Edits to a nanobody against a Gallaecimonas transcriptional regulator

The binder covers an acidic surface on a transcriptional regulator from Gallaecimonas, represented here by what may be a single domain. The surface consists of a helix bearing glutamates and alanines, the strand and tail at the C-terminus, and a short aromatic segment nearby. The binder is a 123-residue nanobody (VHH), numbered sequentially along its chain rather than by an antibody scheme. All structures and all effects on binding described here come from computation, not experiment.

Target sequence: MNQSLQFLDAAVFDEASGSIRLDATFNGWRIPCYFHASWFDESQLLAAQADDLINREQLRMEDVIEEALAAEALDVQGELHFD

Starting binder sequence: QVQLVESGGGLVQAGGSLRLSCAASGRSISRYLMAWFRQAPGKEREFVAAVYYRGRTKYADSVKGRFTISRDNAKNTVFLQMNSLKPEDTAVYYCAAAPVTVGRVTVEKVTYWGQGTQVTVSS

The two are predicted to dock like this:
């Protein structure tokens, strides 16, 4: 377990971005993380697919978020975007 | 900026082995997905292998079981161990770095390229 990394909210489909969003809490800060269609090898994400994709991929999503935080890959908005 | 310099290429007989090295400078490779691509004459540059931040690896089907990618973050170096070489492995081999947020490393997602090292496998 990495220190101070938690996933307190469920992953959900984010209508505004058309991606799956999984927020991390890291050292007390909320970090929005967006998984876009190409990360799942899809051309587009639909809300109807989201639960199945989340069920299959959530552990991998959490792993790559941990990796990206360790690599200090936050963008200028304090977010992570996976493609 | 990251600069990538490949070495270890050369001429080898079929069935032989080579170990390629990619020395990085400018930034730590610990912050990148590191990969090898290759390009044979008249062909598109193609994916060979990738090593992800936490050591997960992926390989092209044509090299699985024969090639092994690894990284040494302390030496800022990536390696490609190539065993059981075949004439069809003849190509220029390129080291590549991509953002850790990339799911599948494709040519279009690579941020930094090395200049390449020639590998020639003779019969």
């Amino acid at each position: 377990m990495n220190q101070s990394l938690q996933f307190l909210d469920a992953a959900v489909f984010d209508e505004a971005s058309g991606s799956i969003r999984l927020d991390a809490t890291f050292n007390g800060w909320r970090i929005p993380c967006y998984f876009h269609a190409s990360w799942f090898d899809e051309s587009q994400l639909l809300a109807a697919q989201a639960d199945d994709l989340i069920n299959r991929e959530q552990l991998r999503m959490e792993d790559v978020i941990e990796e990206a935080l360790a690599a200090e890959a936050l963008d200028v908005q304090g977010e992570l975007h996976f493609d | 900026q990251v600069q990538l310099v490949e070495s270890g290429g050369g001429l080898v007989q079929a069935g032989g082995s080579l170990r390629l090295s990619c020395a990085a400078s400018g930034r730590s490779i610990s912050r990148y997905l590191m990969a090898w691509f290759r390009q044979a004459p008249g062909k598109e540059r193609e994916f060979v292998a990738a090593v992800y931040y936490r050591g997960r690896t992926k390989y092209a089907d044509s090299v699985k079981g024969r090639f092994t990618i690894s990284r040494d973050n302390a030496k800022n170096t990536v390696f490609l161990q190539m065993n059981s070489l075949k004439p069809e492995d003849t190509a220029v081999y390129y080291c590549a770095a991509a953002p850790v947020t990339v799911g599948r490393v494709t040519v279009e997602k690579v941020t930094y390229w090395g200049q390449g090292t020639q590998v020639t496998v003779s019969s």

In the starting model, binder R31 in CDR1 forms a salt bridge with target E72. In CDR2, Y53 rests on target E67 and A70, and R54 pairs with target E66. In CDR3, V100 covers target A68 and A71, T101 lies against target F82, the backbones of T101 and G103 hydrogen-bond to that of target D83, and R104 pairs with target D41. Every edit is made in the binder and judged against the parent sequence, meaning the best design so far.

Trial 1. As a result of S30M and G103V, affinity toward the target is predicted to be lost. In the parent, S30 of CDR1 only grazes target A71, while G103 makes a backbone hydrogen bond with target D83. A branched valine could restrict the backbone shape that glycine allows, but the variant has no reliably modelled pose in which to check this. Neither edit is kept.

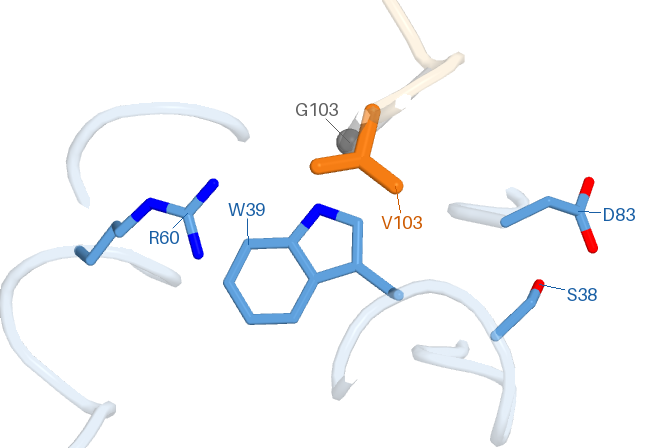
G103V near target W39, R60 and D83, with the old side chain in gray, the new one in orange and target residues in blue. Only one of the repeated predictions is pictured each time, with dashes for its possible hydrogen bonds; a bond that most other predictions lack is treated as absent in the text.

Trial 2. The R31F and T101W variant is expected to lose affinity. Phenylalanine cannot reproduce the salt bridge from R31 to target E72, or its hydrogen bonds to the backbone of target A71 and E72. Tryptophan is also far bulkier than the threonine that sits against target F82. Either change could matter, and the binder cannot be placed with confidence. The parent stands.

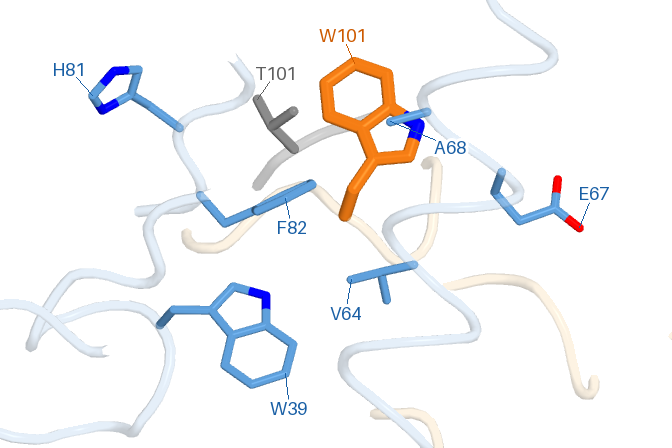
T101W with target W39, V64, H81 and F82.

Trial 3. R31W with Y53K is evaluated for its effect on binding, and the computed call is unfavorable. The charge facing target E72 is again removed, and a flexible lysine replaces the ring resting on target E67 and A70. Lysine might seem suited to an acidic helix, but the pair yields no dependable pose and is dropped.

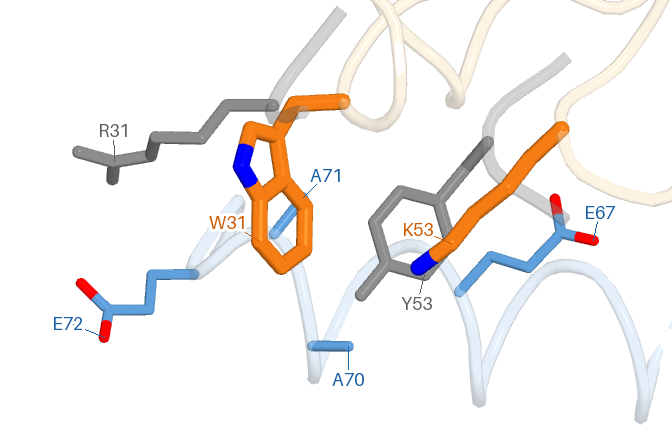
R31W and Y53K with target E67, A70, A71 and E72.

Trial 4. For R31K with R54Y, the predicted binding outlook is negative. Lysine preserves the charge at position 31, though with fewer hydrogen-bond donors. Tyrosine removes the salt bridge to target E66 and brings a large ring toward target E67. The position of the variant on the target is uncertain, so the two effects cannot be separated. Both edits are discarded.

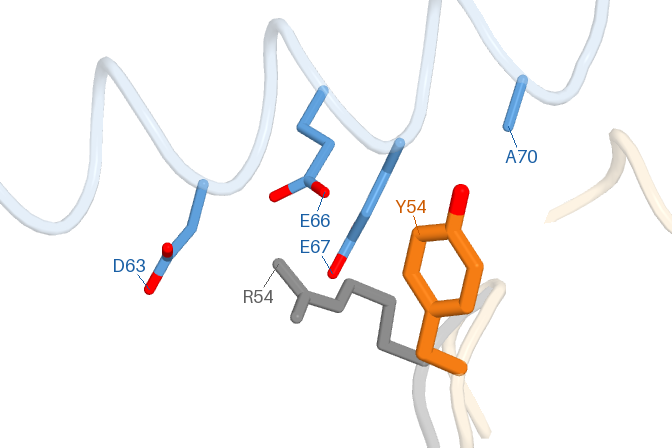
R54Y near target D63, E66, E67 and A70, with the variant laid onto the parent's pose.

Trial 5. For R54K and V100T, the predicted outcome is a loss of affinity. Lysine could in principle still pair with target E66. Threonine is about the size of valine but presents a hydroxyl to the methyl groups of target A68 and A71, plausibly a poor match. No reliable complex emerges to support that reading, and the parent is retained.

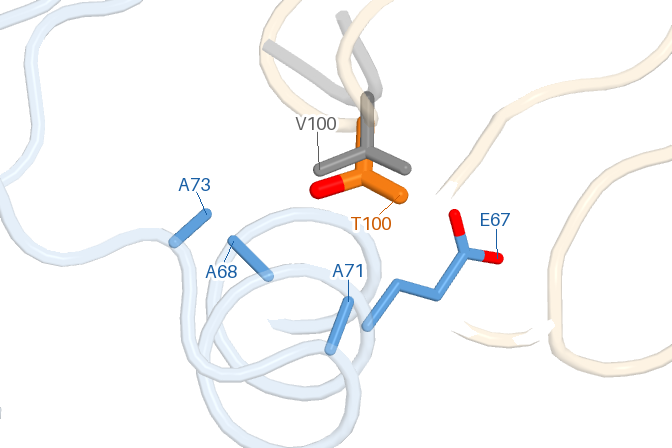
V100T with target E67, A68, A71 and A73.

Trial 6. With Y53R and V102N, affinity is computed to fall. Arginine replaces the tyrosine on target E67 and A70, and a polar amide replaces a CDR3 valine that makes only marginal contact with target D83. The model does not settle on a binding mode, leaving the cause open. Neither edit goes forward.

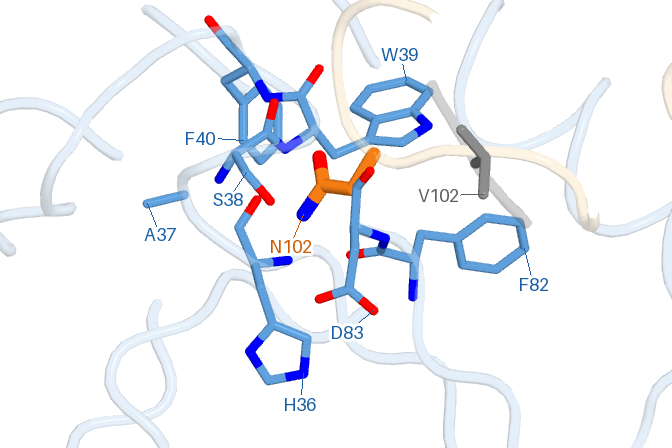
V102N near target S38, W39, F40, F82 and D83, with the variant superposed on the parent's pose.

Trial 7. The R54K and G103T variant is predicted to lose affinity. The residue paired with target E66 becomes shorter, and the glycine bonded to target D83 acquires a branched side chain. Each position has now been altered in more than one weakened variant, but always with a partner edit, and again there is no trustworthy pose. The parent is unchanged.

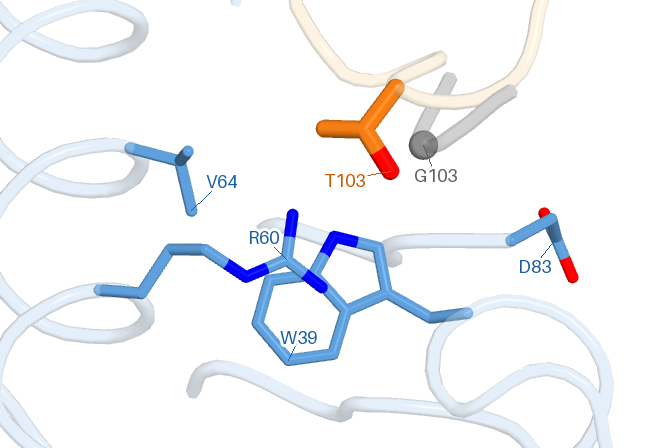
G103T with target W39, R60, V64 and D83.

Trial 8. The computed call on R56H with G103D is unfavorable. R56 in CDR2 only brushes target V64, but histidine largely removes a positive charge near an acidic surface. Aspartate at 103 adds a negative charge near target D83. Poorer charge matching is possible, as is a need for glycine, which would also fit the valine and threonine variants. The pose is unresolved and the pair is set aside.

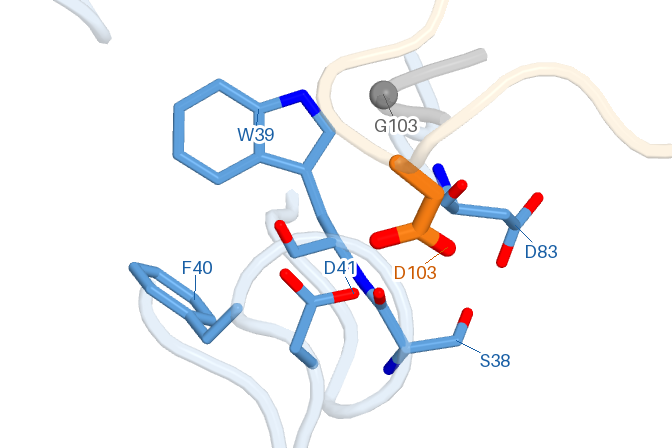
G103D near target W39, F40, D41 and D83, with the variant laid onto the parent's pose.

Trial 9. R54L with T111V has a negative predicted outlook for binding. Leucine gives up the salt bridge to target E66, while T111 in CDR3 has no stable contact with the target to lose. That does not make T111V harmless, since a residue outside the interface can support the shape of a loop. No convincing complex is obtained, and the parent remains.

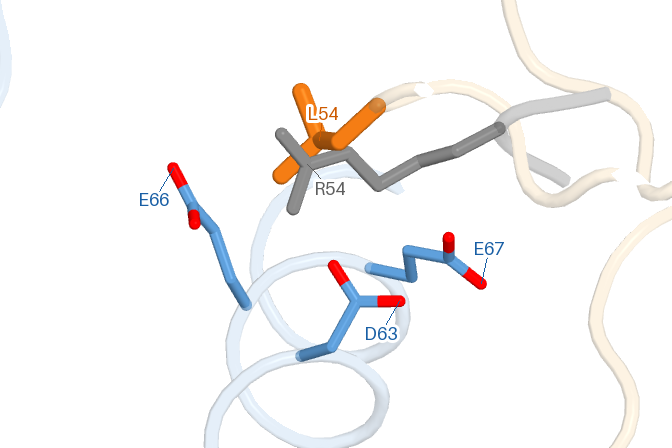
R54L with target D63, E66 and E67.

Trial 10. For Y53R and R104Y, the predicted outcome is little or no change in affinity. Arginine at 53 still rests on target A70 but loses the packing against target E67. Tyrosine at 104 exchanges the salt bridge with target D41 for packing against target W39 and D41. This part of the target thus seems able to accept a ring in place of a charge, although the two edits may offset each other. The parent is kept.

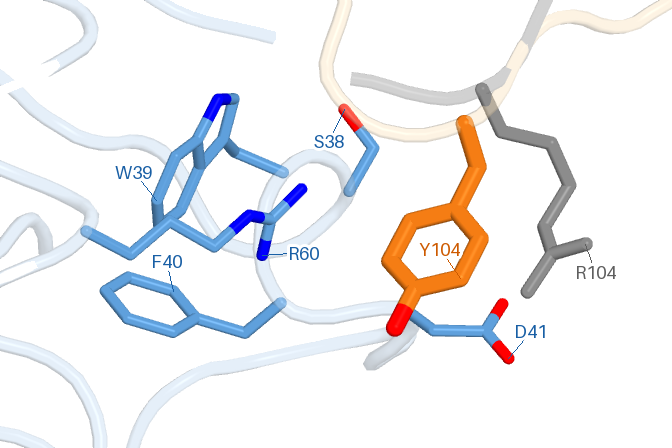
R104Y with target W39, F40, D41 and R60.

Trial 11. As a result of Y53E and V102A, affinity is expected to decline. Glutamate puts a negative charge where tyrosine lay on target E67, which could be repulsive. Alanine trims a side chain that scarcely reaches target D83. Without a dependable pose, repulsion remains a conjecture, and both edits are dropped.

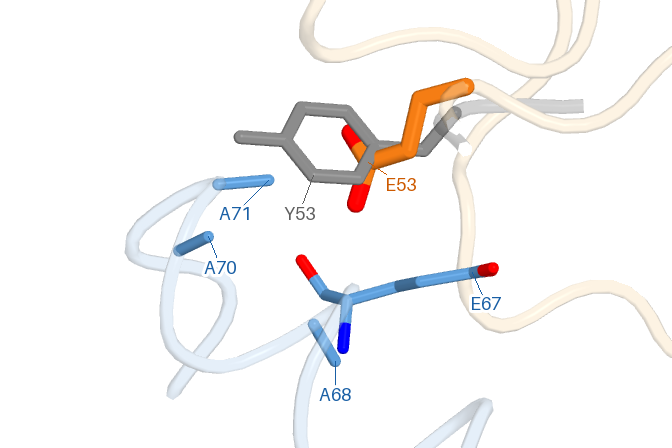
Y53E with target E67, A68, A70 and A71.

Trial 12. The V100I and T101I variant loses affinity in the prediction. One edit enlarges the side chain on target A68 and A71, and the other replaces a hydroxyl with hydrocarbon beside target F82. Added hydrophobic bulk helps only where there is room, and this stretch of CDR3 may have little. The binder is not confidently positioned, and the parent stands.

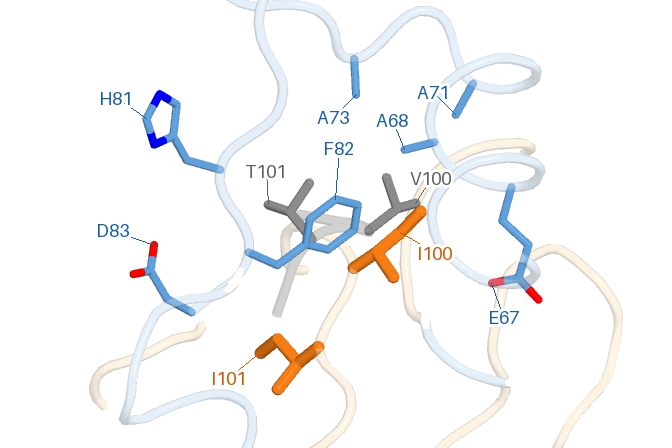
V100I and T101I near target A68, A71, F82 and D83, with the variant superposed on the parent's pose.

Trial 13. Y53T with G55K is evaluated, and the computed call is favorable. Where tyrosine packed on target E67 and A70, threonine hydrogen-bonds to target E67 through both its backbone and its side chain. The smaller residue may let CDR2 approach the helix more closely. Position 55 has no stable target contact before or after, though lysine could contribute through general attraction to the acidic surface or through loop shape. The credit cannot be divided, and both edits enter the parent sequence.

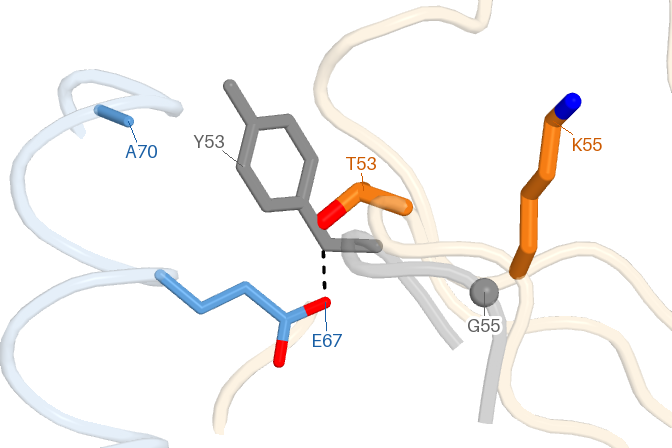
Y53T and G55K with target E67 and A70.

Trial 14. For R31K with R54L, the predicted binding outlook is strongly positive. K31 retains the packing on target A71 and E72 and the salt bridge to E72. L54 gives up the salt bridges that arginine makes with target D63 and E66 in this parent. It still packs on target E66 and E67, and adds packing on A70 and a backbone hydrogen bond to E67. Nearby, binder T53 gains packing on target A71 and a hydrogen bond to the backbone of E67, while binder R56 comes to rest on target D63 and is no longer close to the like charge of target R60. CDR2 appears to seat better, with leucine covering the hydrocarbon stems of the glutamates. Both edits appeared earlier in variants predicted to be weaker, so their value probably depends on the accompanying residues. Both are carried forward.

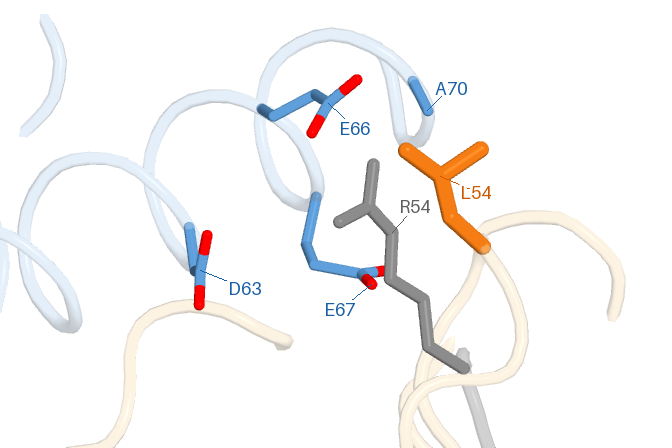
R54L with target D63, E66, E67 and A70.

Trial 15. For T53I and R104F, the predicted outcome is a gain of affinity. Isoleucine keeps the backbone hydrogen bond to target E67, loses the other bonds made by threonine, and packs on target A70 instead of A71. Phenylalanine trades the salt bridge with target D41 for packing on target F40 and D41, recalling the tyrosine of trial 10. Binder R56 no longer packs on target E67. Nonpolar contact may outweigh the exposed polar interactions given up, though neither edit is tested alone. Both join the parent sequence.

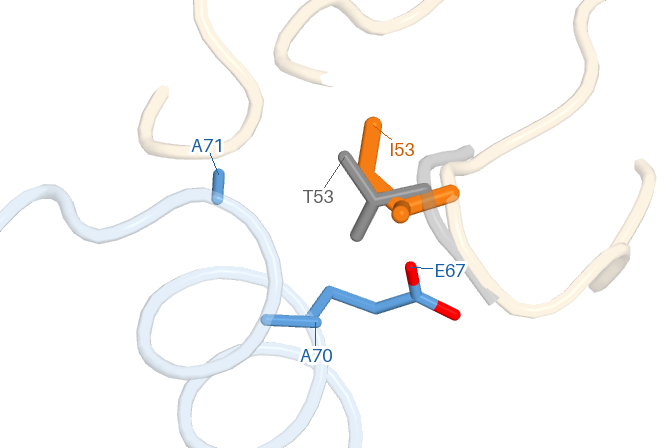
T53I with target E67, A70 and A71.

Trial 16. As a result of Y52L and L54F, affinity is predicted to drop sharply. Leucine at 52 in CDR2 packs on target E67, as tyrosine did. F54 keeps the packing on target E66, E67 and A70 and the backbone hydrogen bond, and binder I53 even gains packing on target E67. These contacts do not explain so large a loss. The parent is retained.

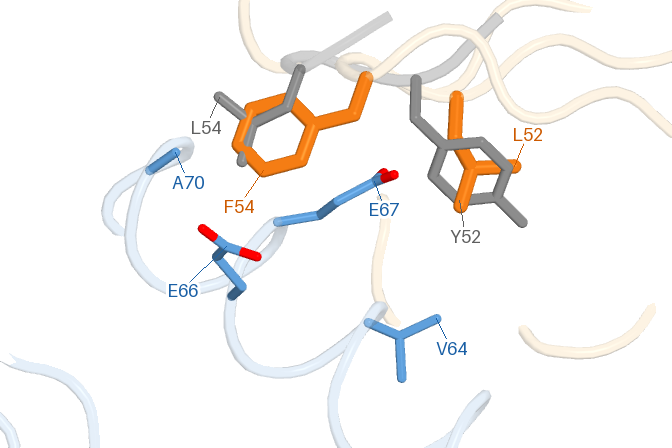
Y52L and L54F with target V64, E66, E67 and A70.

Trial 17. The Y52W and V100T variant is expected to lose much of its affinity. Tryptophan still lies on target E67, but T100 packs only on target A68, having lost A71. Binder I53 gains packing on target E67, while L54 loses target A70 and R56 loses both its packing and its salt bridge with target D63. The larger ring may displace CDR2, or the hydroxyl may suit the alanine patch poorly, in keeping with trial 5. Neither edit is kept.

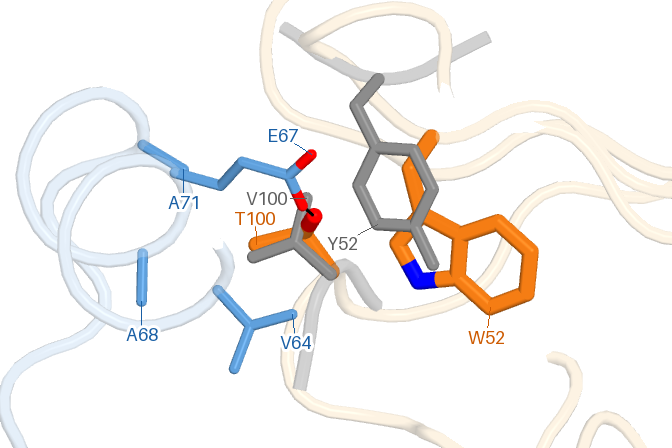
Y52W and V100T with target V64, E67, A68 and A71.

The best design overall comes from trial 15 and differs from the start by R31K, Y53I, R54L, G55K and R104F. Its interface is modelled with confidence, and it is predicted to bind far better than the starting nanobody.

Final binder sequence: QVQLVESGGGLVQAGGSLRLSCAASGRSISKYLMAWFRQAPGKEREFVAAVYILKRTKYADSVKGRFTISRDNAKNTVFLQMNSLKPEDTAVYYCAAAPVTVGFVTVEKVTYWGQGTQVTVSS

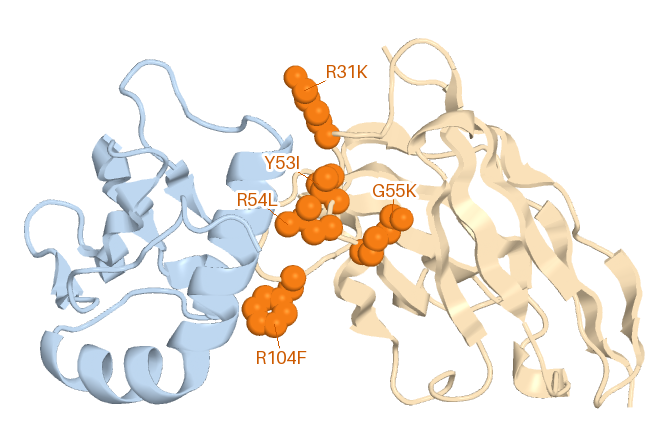
The whole final complex, with the target in pale blue, the binder in pale orange and the side chains that differ from the start as orange spheres.

The predictions favor a binder that lays moderately sized nonpolar side chains along the target helix and keeps positive charge at its flanks. Binder I53 and L54 cover target E66, E67 and A70 and hydrogen-bond to E67 through their backbones. Binder Y52 rests on target E67, and V100 covers target A68 and A71. At one flank, binder K31 pairs with target E72, and at the other, binder R56 forms salt bridges with target D63, E66 and E67.

In CDR3, the models favor T101 against target F82 with its backbone bonded to D83, glycine at 103, whose backbone bonds to target R60 in the final complex, and an aromatic residue at 104 against target F40 and D41. Binder K109 also hydrogen-bonds to the backbone of target D83, while binder K58 remains close to the like charge of target R60.

The predictions argue against aromatics at binder positions 31 and 54, leucine or tryptophan at 52, acidic residues at 53 or 103, threonine at 100, added bulk at 100 or 101, and any of the tested replacements for G103. All of these cautions rest on paired edits, many without a reliable pose. Acidic as this surface is, the best predicted binding comes with close packing in place of salt bridges at binder positions 54 and 104.